# Side-chain requirements for a nanobody against a DUF2958 domain

The site considered here posed a problem of mixed chemistry. It spread across several β-strands, a short helix and nearby loops, where acidic side chains lay among aliphatic and aromatic ones. A binder had to cover the nonpolar patches without stranding a charge or an unpaired backbone group away from water.

The target was a bacterial DUF2958 domain-containing protein: MGSQEECEDPILHVKFFTPDGGWTWYVVEGEPLPDRDYLFYGYVIGAEPEWGNFTLSELQSVRGKFNLPVERELWFEPTPFSVIEKRGY

The starting binder was a 125-residue nanobody (VHH): QVQLVESGGGVVQPGRSLRLSCAASGSSINDYLMGWYRQAPGKQRELVASIIVSIDVTNYADSVKGRFTISRDNSKNTMYLQMNSLKPEDTAVYYCYAVRLFSRSNPSPRGGYYWGQGTQVTVSS

Predicted structure:
């Protein structure tokens, strides 16, 4: 019973972001693809925040206004989604 | 809701080629990660190749690199697998699959693969 409610507030394990573009990707889960690629599911904050599937190779293709790549937040600790939702981003 | 129909399987001699097709309906393939799994009797299912259609990024299992090429034709809403230099160990049922990817304004559902029916490829002398 209680575990179903916790599934609605998933733990975000990884954060990717554009240093120069205002986008953030939080990862809930993932599975490997060939050639060291990955399929992720998570919460994406861009024009509007939304849930969705995305791949590591998609992230690697993204560039912001100064042509900077997406970065992984190295010191990000697993964080419940509700904490991020309360902040408004 | 994408529906996938495979074609192109058959029986061929070693060293020959086959081209598999995966025709999609109900959605544009441009919104998907698409690819091919295969499973031989007594073997684990193997992810053979994938393509992120919108950015044309392809990935291959080591066992098929240099011999297989995944591609697509958006005008026909179809993905292909060109299989060259076929070997007996390529014998398997090949399955087309799709997973809808997030686009800038469109959420995608958690998990969930869409699968074709499978097409048999047999390589024997």
């Amino acid at each position: 019973m209680g575990s179903q409610e916790e599934c609605e507030d998933p733990i975000l394990h990884v954060k990717f972001f554009t240093p120069d573009g205002g986008w953030t990707w939080y990862v809930v889960e993932g599975e490997p693809l060939p050639d060291r690629d990955y399929l992720f599911y998570g919460y994406v904050i861009g024009a509007e925040p939304e849930w969705g599937n995305f791949t590591l190779s998609e992230l690697q293709s993204v560039r912001g206004k100064f042509n900077l790549p997406v970065e992984r937040e190295l010191w990000f600790e697993p964080t419940p989604f509700s904490v991020i939702e309360k902040r408004g981003y | 809701q994408v529906q996938l129909v495979e074609s192109g399987g058959g029986v061929v001699q070693p060293g020959r080629s086959l081209r598999l097709s995966c025709a999609a309906s109900g959605s544009s393939i441009n919104d998907y990660l698409m690819g091919w799994y295969r499973q031989a009797p007594g073997k684990q299912r193997e992810l053979v190749a994938s393509i992120i259609v919108s950015i044309d990024v392809t990935n291959y299992a080591d066992s098929v690199k240099g011999r297989f090429t995944i591609s697509r034709d958006n005008s026909k809403n179809t993905m292909y697998l060109q299989m060259n230099s076929l070997k007996p160990e390529d014998t398997a049922v090949y399955y087309c699959y799709a997973v809808r990817l997030f686009s800038r304004s469109n959420p995608s559902p958690r998990g969930g693969y869409y699968w074709g029916q499978g097409t048999q490829v047999t390589v024997s002398s």

All structures were predicted rather than measured, and every verdict on binding came from a computed assessment of the modelled interface. Residues were numbered sequentially along each chain, not by an antibody scheme.

In the starting model, the binder's CDR3 lay along the target's strand from E50 to N53, while CDR2 reached target P34, D35, D37, T55 and E58. Each step swapped binder residues in the parent sequence, meaning the best design up to that point.

## 1. I55L/R104Y

This pair of swaps ranked far lower than the starting design. Binder I55 in CDR2 had rested against target E58, and R104 in CDR3 against target W23. Leucine moved the branch point of the first side chain, and tyrosine replaced a flexible cation with a rigid ring. The variant could not be placed reliably on the target, so neither swap could be singled out.

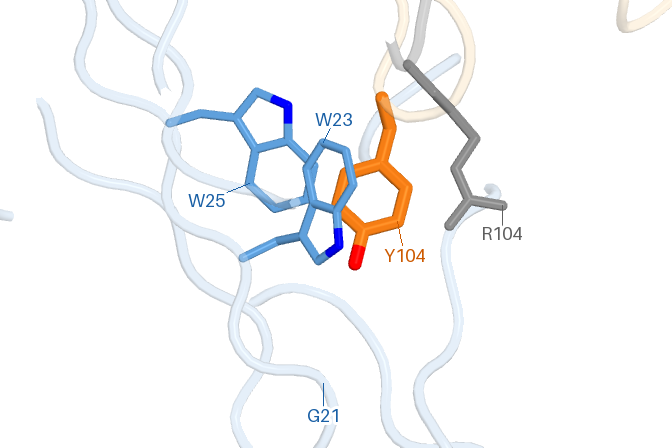
R104Y, laid onto the earlier pose, near target G21, W23 and W25, with the old side chain gray, the new one orange and target residues blue. Here and below, any dashes link polar atoms that lie close in one sampled model; the text counts only contacts that most of the models share.

## 2. S54R/Y113R

With S54R/Y113R the design ranked higher and became the parent sequence. In CDR3, binder Y113 had packed against and hydrogen-bonded to target E31, and arginine turned this into a salt bridge. In CDR2, S54 had made no lasting contact, whereas R54 just reached target E58. Binder L47 lost its contact with target L33. Two added cations plausibly suited the acidic surface, although their contributions were not separated here.

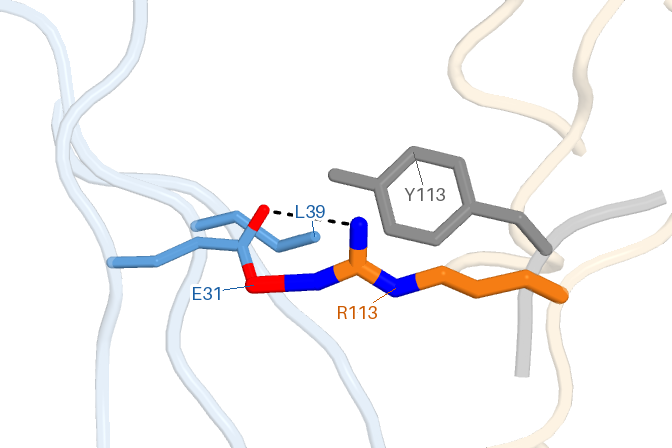
Y113R beside target E31 and L39.

## 3. L101M

L101M alone ranked far lower. Binder L101, in CDR3, had packed against target N53, but with methionine no dependable pose emerged. Since both side chains are nonpolar and similar in size, the position probably depended on leucine's particular branched shape.

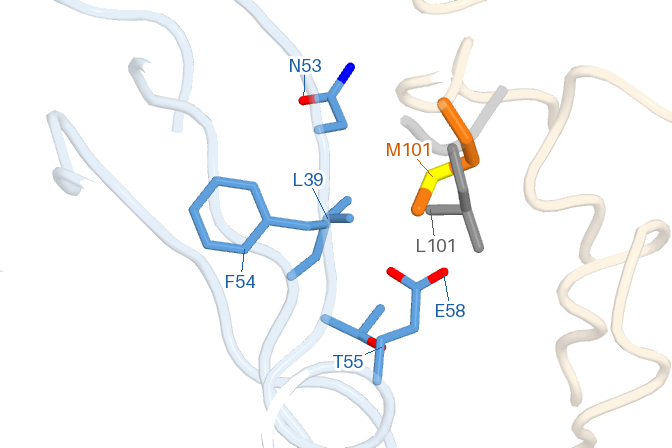
L101M near target L39, N53, F54, T55 and E58.

## 4. L101I/S108N

The L101I/S108N variant ranked far lower than its parent. Binder L101 had lain against target N53, and S108, also in CDR3, had hydrogen-bonded to that residue's backbone. The new binding mode was too uncertain to interpret. Isoleucine's branch next to the backbone or asparagine's larger amide might each have disturbed the fit.

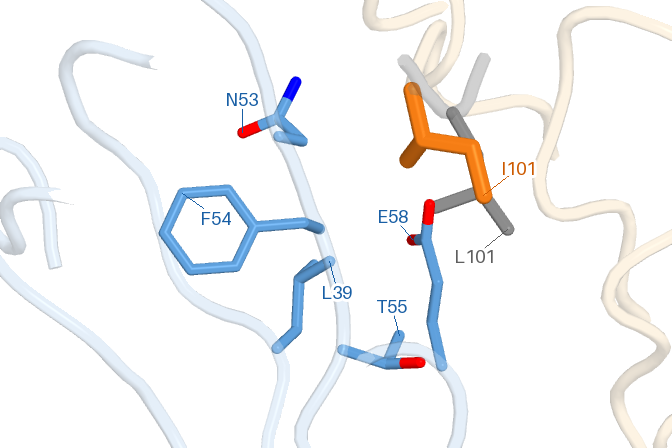
L101I with target L39, N53, F54, T55 and E58.

## 5. F102L

The single CDR3 swap F102L ranked higher and was carried forward. Binder F102 had packed against target W23, V44, E50 and G52, while its backbone paired with that of N53. Leucine gave up W23 and kept the rest. Contacts alone did not explain the gain, but a smaller nonpolar group may have settled more easily beside the paired backbones.

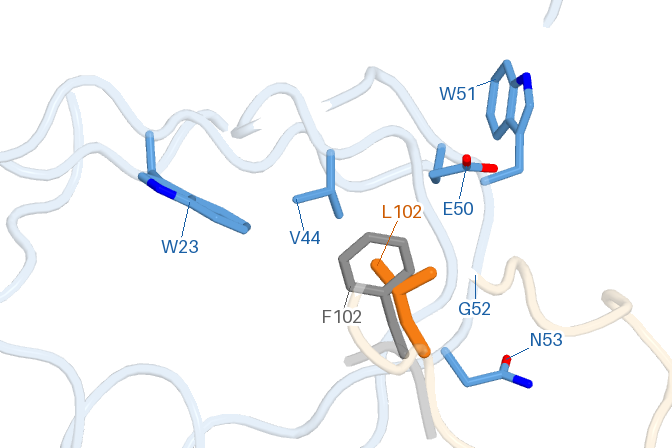
F102L among target W23, V44 and the stretch from E50 to N53.

## 6. I55Q/P109S

Together, I55Q and P109S ranked far lower. Binder I55 had packed against target E58, whereas glutamine only brushed S57, E58 and S61. In CDR3, P109 had made a backbone hydrogen bond to target N53, and serine merely grazed E50 and W51. Binder L101 gained contact with target T55, but the hydrogen bonds from binder N59 to target D37 and from binder S108 to the target W51 backbone disappeared. Losing proline's rigidity, isoleucine's nonpolar surface or both could have loosened the interface.

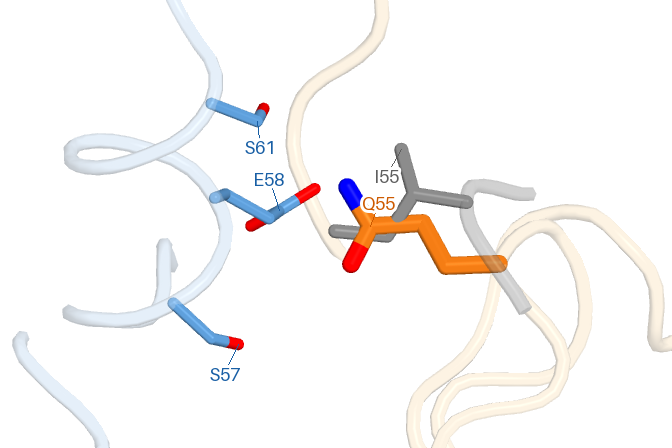
I55Q next to target S57, E58 and S61.

## 7. V99L/L102G

A far lower rank followed the CDR3 swaps V99L/L102G. Binder V99 had touched target L39 and N53, and leucine kept only L39. Glycine at 102 preserved the backbone bond to target N53 but had no side chain to cover V44, E50 and G52. The pose shifted, and binder L33 in CDR1 left target L33 and L39. New contacts from binder R104 to target E50 and binder P109 to target Y41 apparently did not compensate, though the loss could not be assigned to one swap.

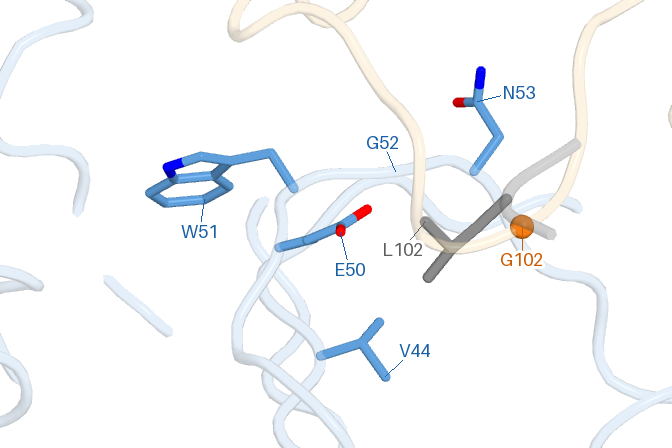
L102G near target V44, E50, W51, G52 and N53.

## 8. R113H

Taken alone, R113H ranked lower. Binder R113 had formed a salt bridge with target E31, while the shorter, mostly neutral histidine only skimmed target E5, L39 and N53. Binder L33 also lost its packing, and S108 its backbone bond to target W51. The result suggested that a long cation facing E31 helped hold the wider interface in place.

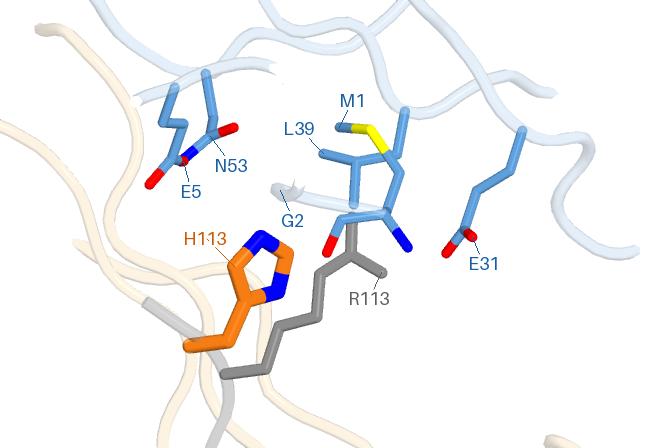
R113H with target E5, E31, L39 and N53.

## 9. V57R

V57R, in CDR2, ranked lower than the parent sequence. Binder V57 had scarcely reached target S57, and arginine packed against it. In CDR3, however, binder P107 left target E50, and S108 lost its hydrogen bonds to the backbones of target W51 and N53. Those distant losses may have outweighed the local gain, but how the swap produced them was unclear.

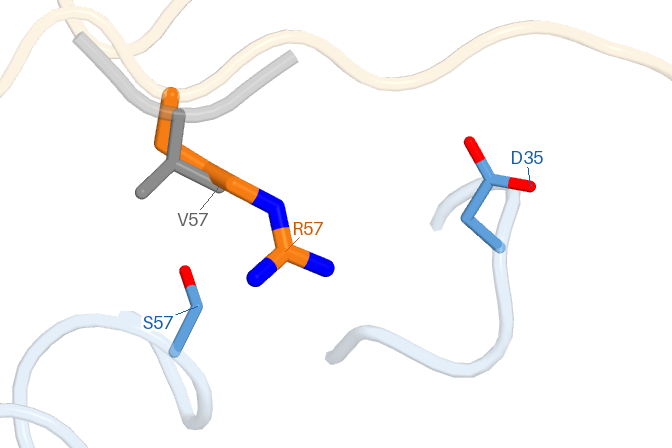
V57R near target D35 and S57.

## 10. V57R/L102F

Combining V57R with L102F produced a design that ranked far lower. Binder R57 again packed against target S57, and F102 met the same target residues as leucine had. Binder N59 lost its hydrogen bond to target D37, P107 its contact with target E50, and S108 its backbone bond to target W51. The drop exceeded that for V57R alone, in keeping with the preference for leucine in step 5.

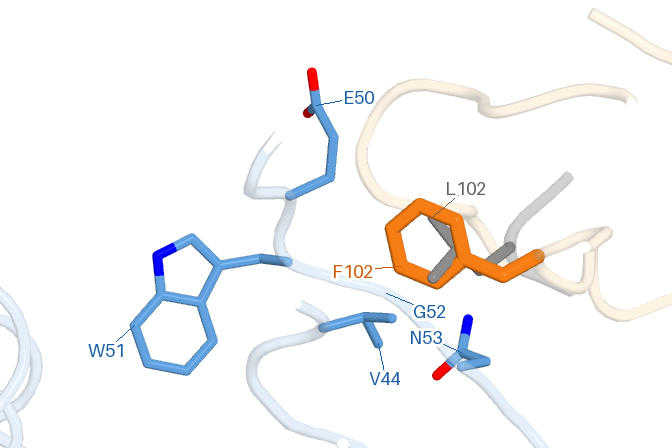
L102F beside target V44, E50, W51, G52 and N53.

## 11. I52M/R113N

The swaps I52M/R113N ranked far lower. Binder I52, in CDR2, had packed against target T55 and E58, and R113 had paired with target E31. No credible complex was predicted for the variant. Asparagine removed the charge that step 8 had implicated, but the longer methionine could also have contributed.

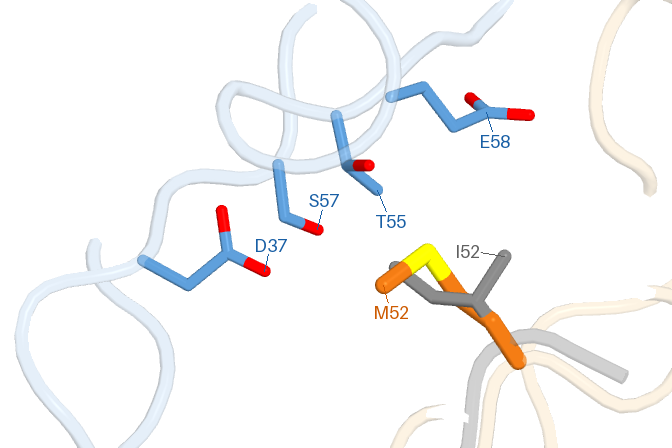
I52M near target D37, T55, S57 and E58.

## 12. R54K/P109L

R54K/P109L ranked lower. In the parent's model, binder R54 by then formed a salt bridge with target E58, while lysine found no steady partner despite its equal charge. Leucine at 109 lost proline's backbone bond to target N53 and only grazed W51, and binder S108 also lost its bond to N53. As in step 6, replacing the proline coincided with weaker strand contacts, but again a second swap clouded the cause.

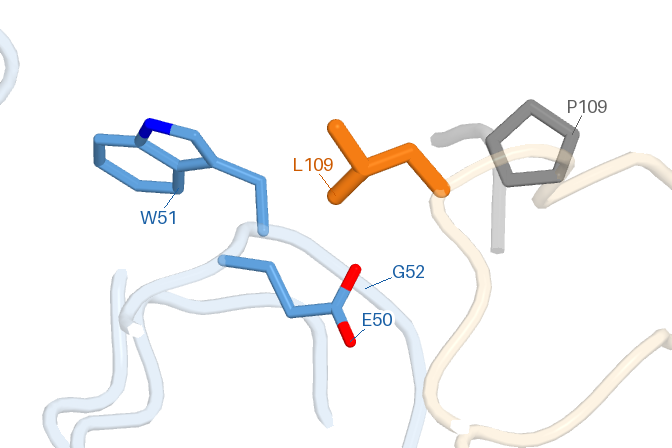
P109L, with the old binder laid onto the new pose, near target E50, W51 and G52.

## 13. I55S/R110L

The design carrying I55S/R110L ranked far lower. Binder I55 had packed against target E58, and R110 in CDR3 had lain against target Q4 and Y41 while forming a salt bridge with E29. Neither replacement kept a stable contact, and binder S108 lost its bonds to target W51 and N53. Serine was presumably too small to reach the helix, and leucine could not pair with a carboxylate.

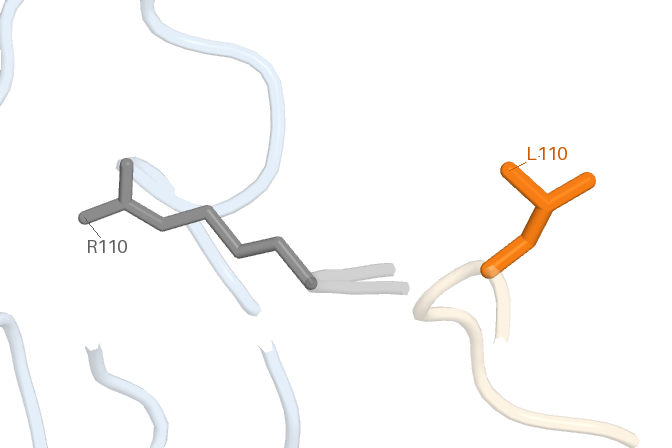
R110L, with the old binder laid onto the new pose and no target residue close enough to be drawn.

## 14. I52T/Y97F

I52T/Y97F ranked higher and became the new parent sequence. Binder T52 kept isoleucine's packing against target E58 but not T55. At the base of CDR3, Y97 had grazed target E31, whereas phenylalanine made no steady contact. Elsewhere, binder L47, V57 and L101 gained packing against target L33, S57 and F54, respectively, while binder R54 lost its salt bridge. A smaller, more polar residue at 52 may have let the surfaces close together, but neither swap was tested alone.

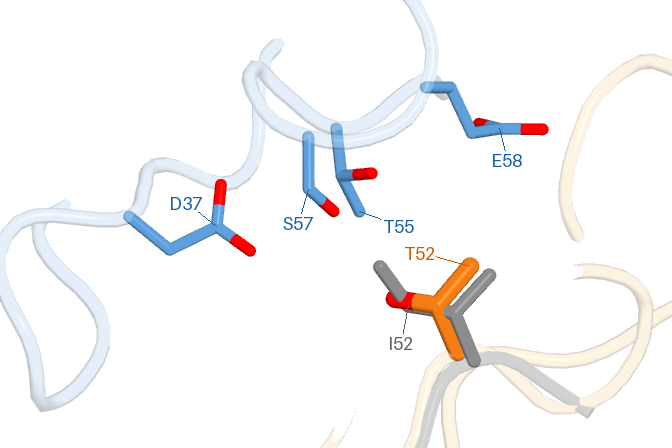
I52T with target D37, T55, S57 and E58.

## 15. L102N/P107F

The CDR3 pair L102N/P107F ranked lower. Binder N102 kept the backbone bond to target N53 and added a hydrogen bond to E58, but gave up leucine's packing against V44, E50 and G52. Binder F107 packed against target W51, which proline had only brushed. Meanwhile, binder S108 and P109 lost their hydrogen bonds to the target strand. The new contacts seemed a poor exchange for nonpolar cover and backbone pairing.

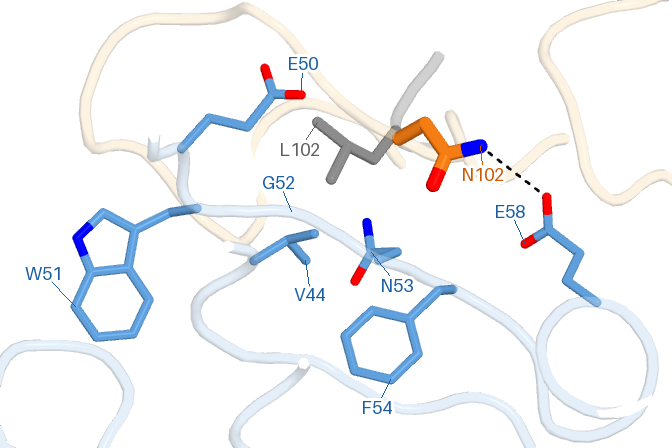
L102N near target V44, E50, G52, N53 and E58.

## 16. I29L/R104G

I29L/R104G ranked about level with the parent sequence, which was retained. Neither binder position, 29 in CDR1 or 104 in CDR3, touched the target consistently before or after. The arginine at 104 therefore appeared dispensable in this background.

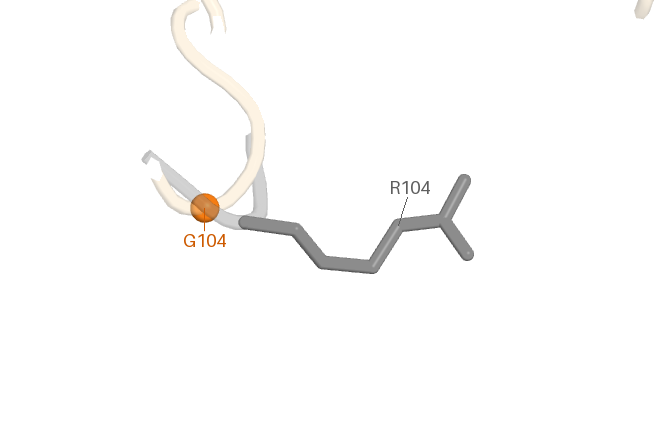
R104G, with no target residue close enough to be drawn.

## 17. D31N/V57R

The rank barely moved with D31N/V57R, and the swaps were not kept. Binder position 31, in CDR1, stayed clear of the target as either residue. Binder R57 packed against target S57, as valine had, and added a hydrogen bond to the target D35 backbone. Binder R54 regained its salt bridge with target E58. These polar contacts may only have replaced interactions with water.

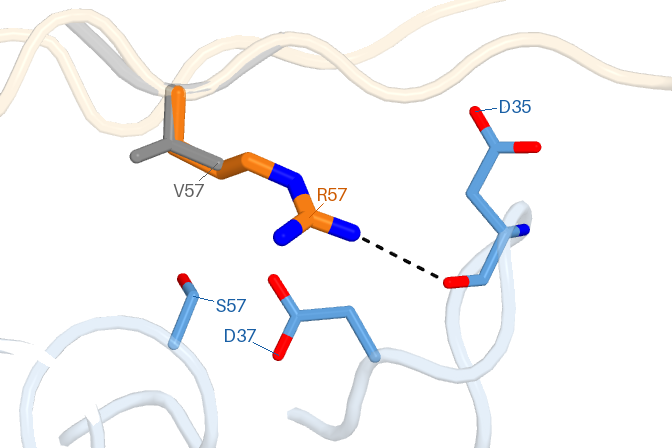
V57R beside target D35, D37 and S57.

## 18. V57R

On its own, V57R ranked about the same as the parent sequence and was not adopted. Arginine, like valine, packed against target S57. The same swap had ranked lower in step 9, so its effect seemed to depend on the background, which had since acquired I52T/Y97F.

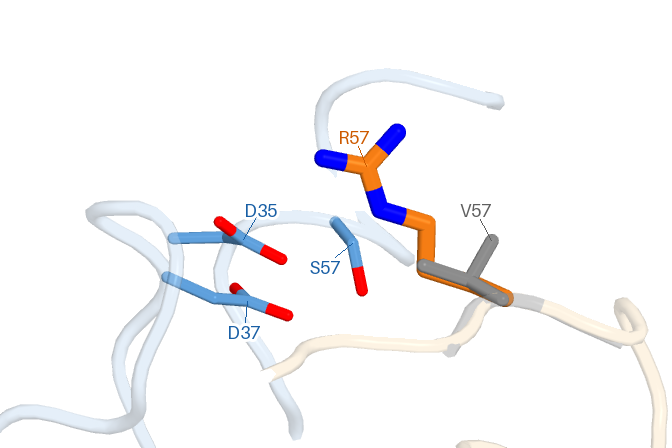
V57R near target D35, D37 and S57.

## What the predictions favored

The best design came from step 14 and carried I52T/S54R/Y97F/F102L/Y113R. It ranked far higher than the start, with a confidently predicted interface.

Its sequence was: QVQLVESGGGVVQPGRSLRLSCAASGSSINDYLMGWYRQAPGKQRELVASITVRIDVTNYADSVKGRFTISRDNSKNTMYLQMNSLKPEDTAVYYCFAVRLLSRSNPSPRGGRYWGQGTQVTVSS

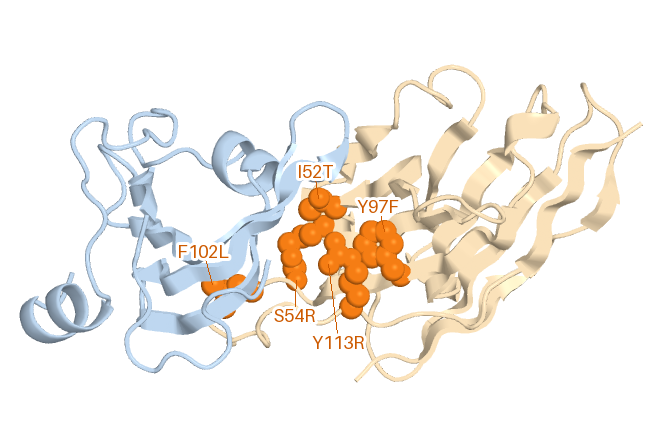
The whole final complex, with the target pale blue, the binder pale orange and side chains that differ from the start as orange spheres.

The predictions favored a CDR3 hydrogen-bonded to target W51 and N53 through binder R100, L102, S108 and P109. Leucine was preferred to methionine at binder 101, against target N53, F54 and T55, and to phenylalanine at 102, over target V44, E50 and G52. Long cations suited the acidic flank, with binder R113 facing target E31 and, on less direct evidence, R110 facing E29.

At the target helix, the favored design placed binder T52 and the nonpolar I55 against E58, although neither was tested singly. Binder L33 and L47 covered the target's L33, P34 and L39 patch, while binder N59, Y60 and K65 supplied polar partners for target D35 and D37. These contacts persisted into the best design but were never varied.

The predictions argued against removing the charge at binder 110 or 113, stripping the nonpolar side chain from 102, or replacing I55, L101 or P109, with the caution that most such swaps came in pairs. Extra contacts at binder 57 brought no predicted benefit, and designs that broke the hydrogen bonds to the target strand consistently ranked lower.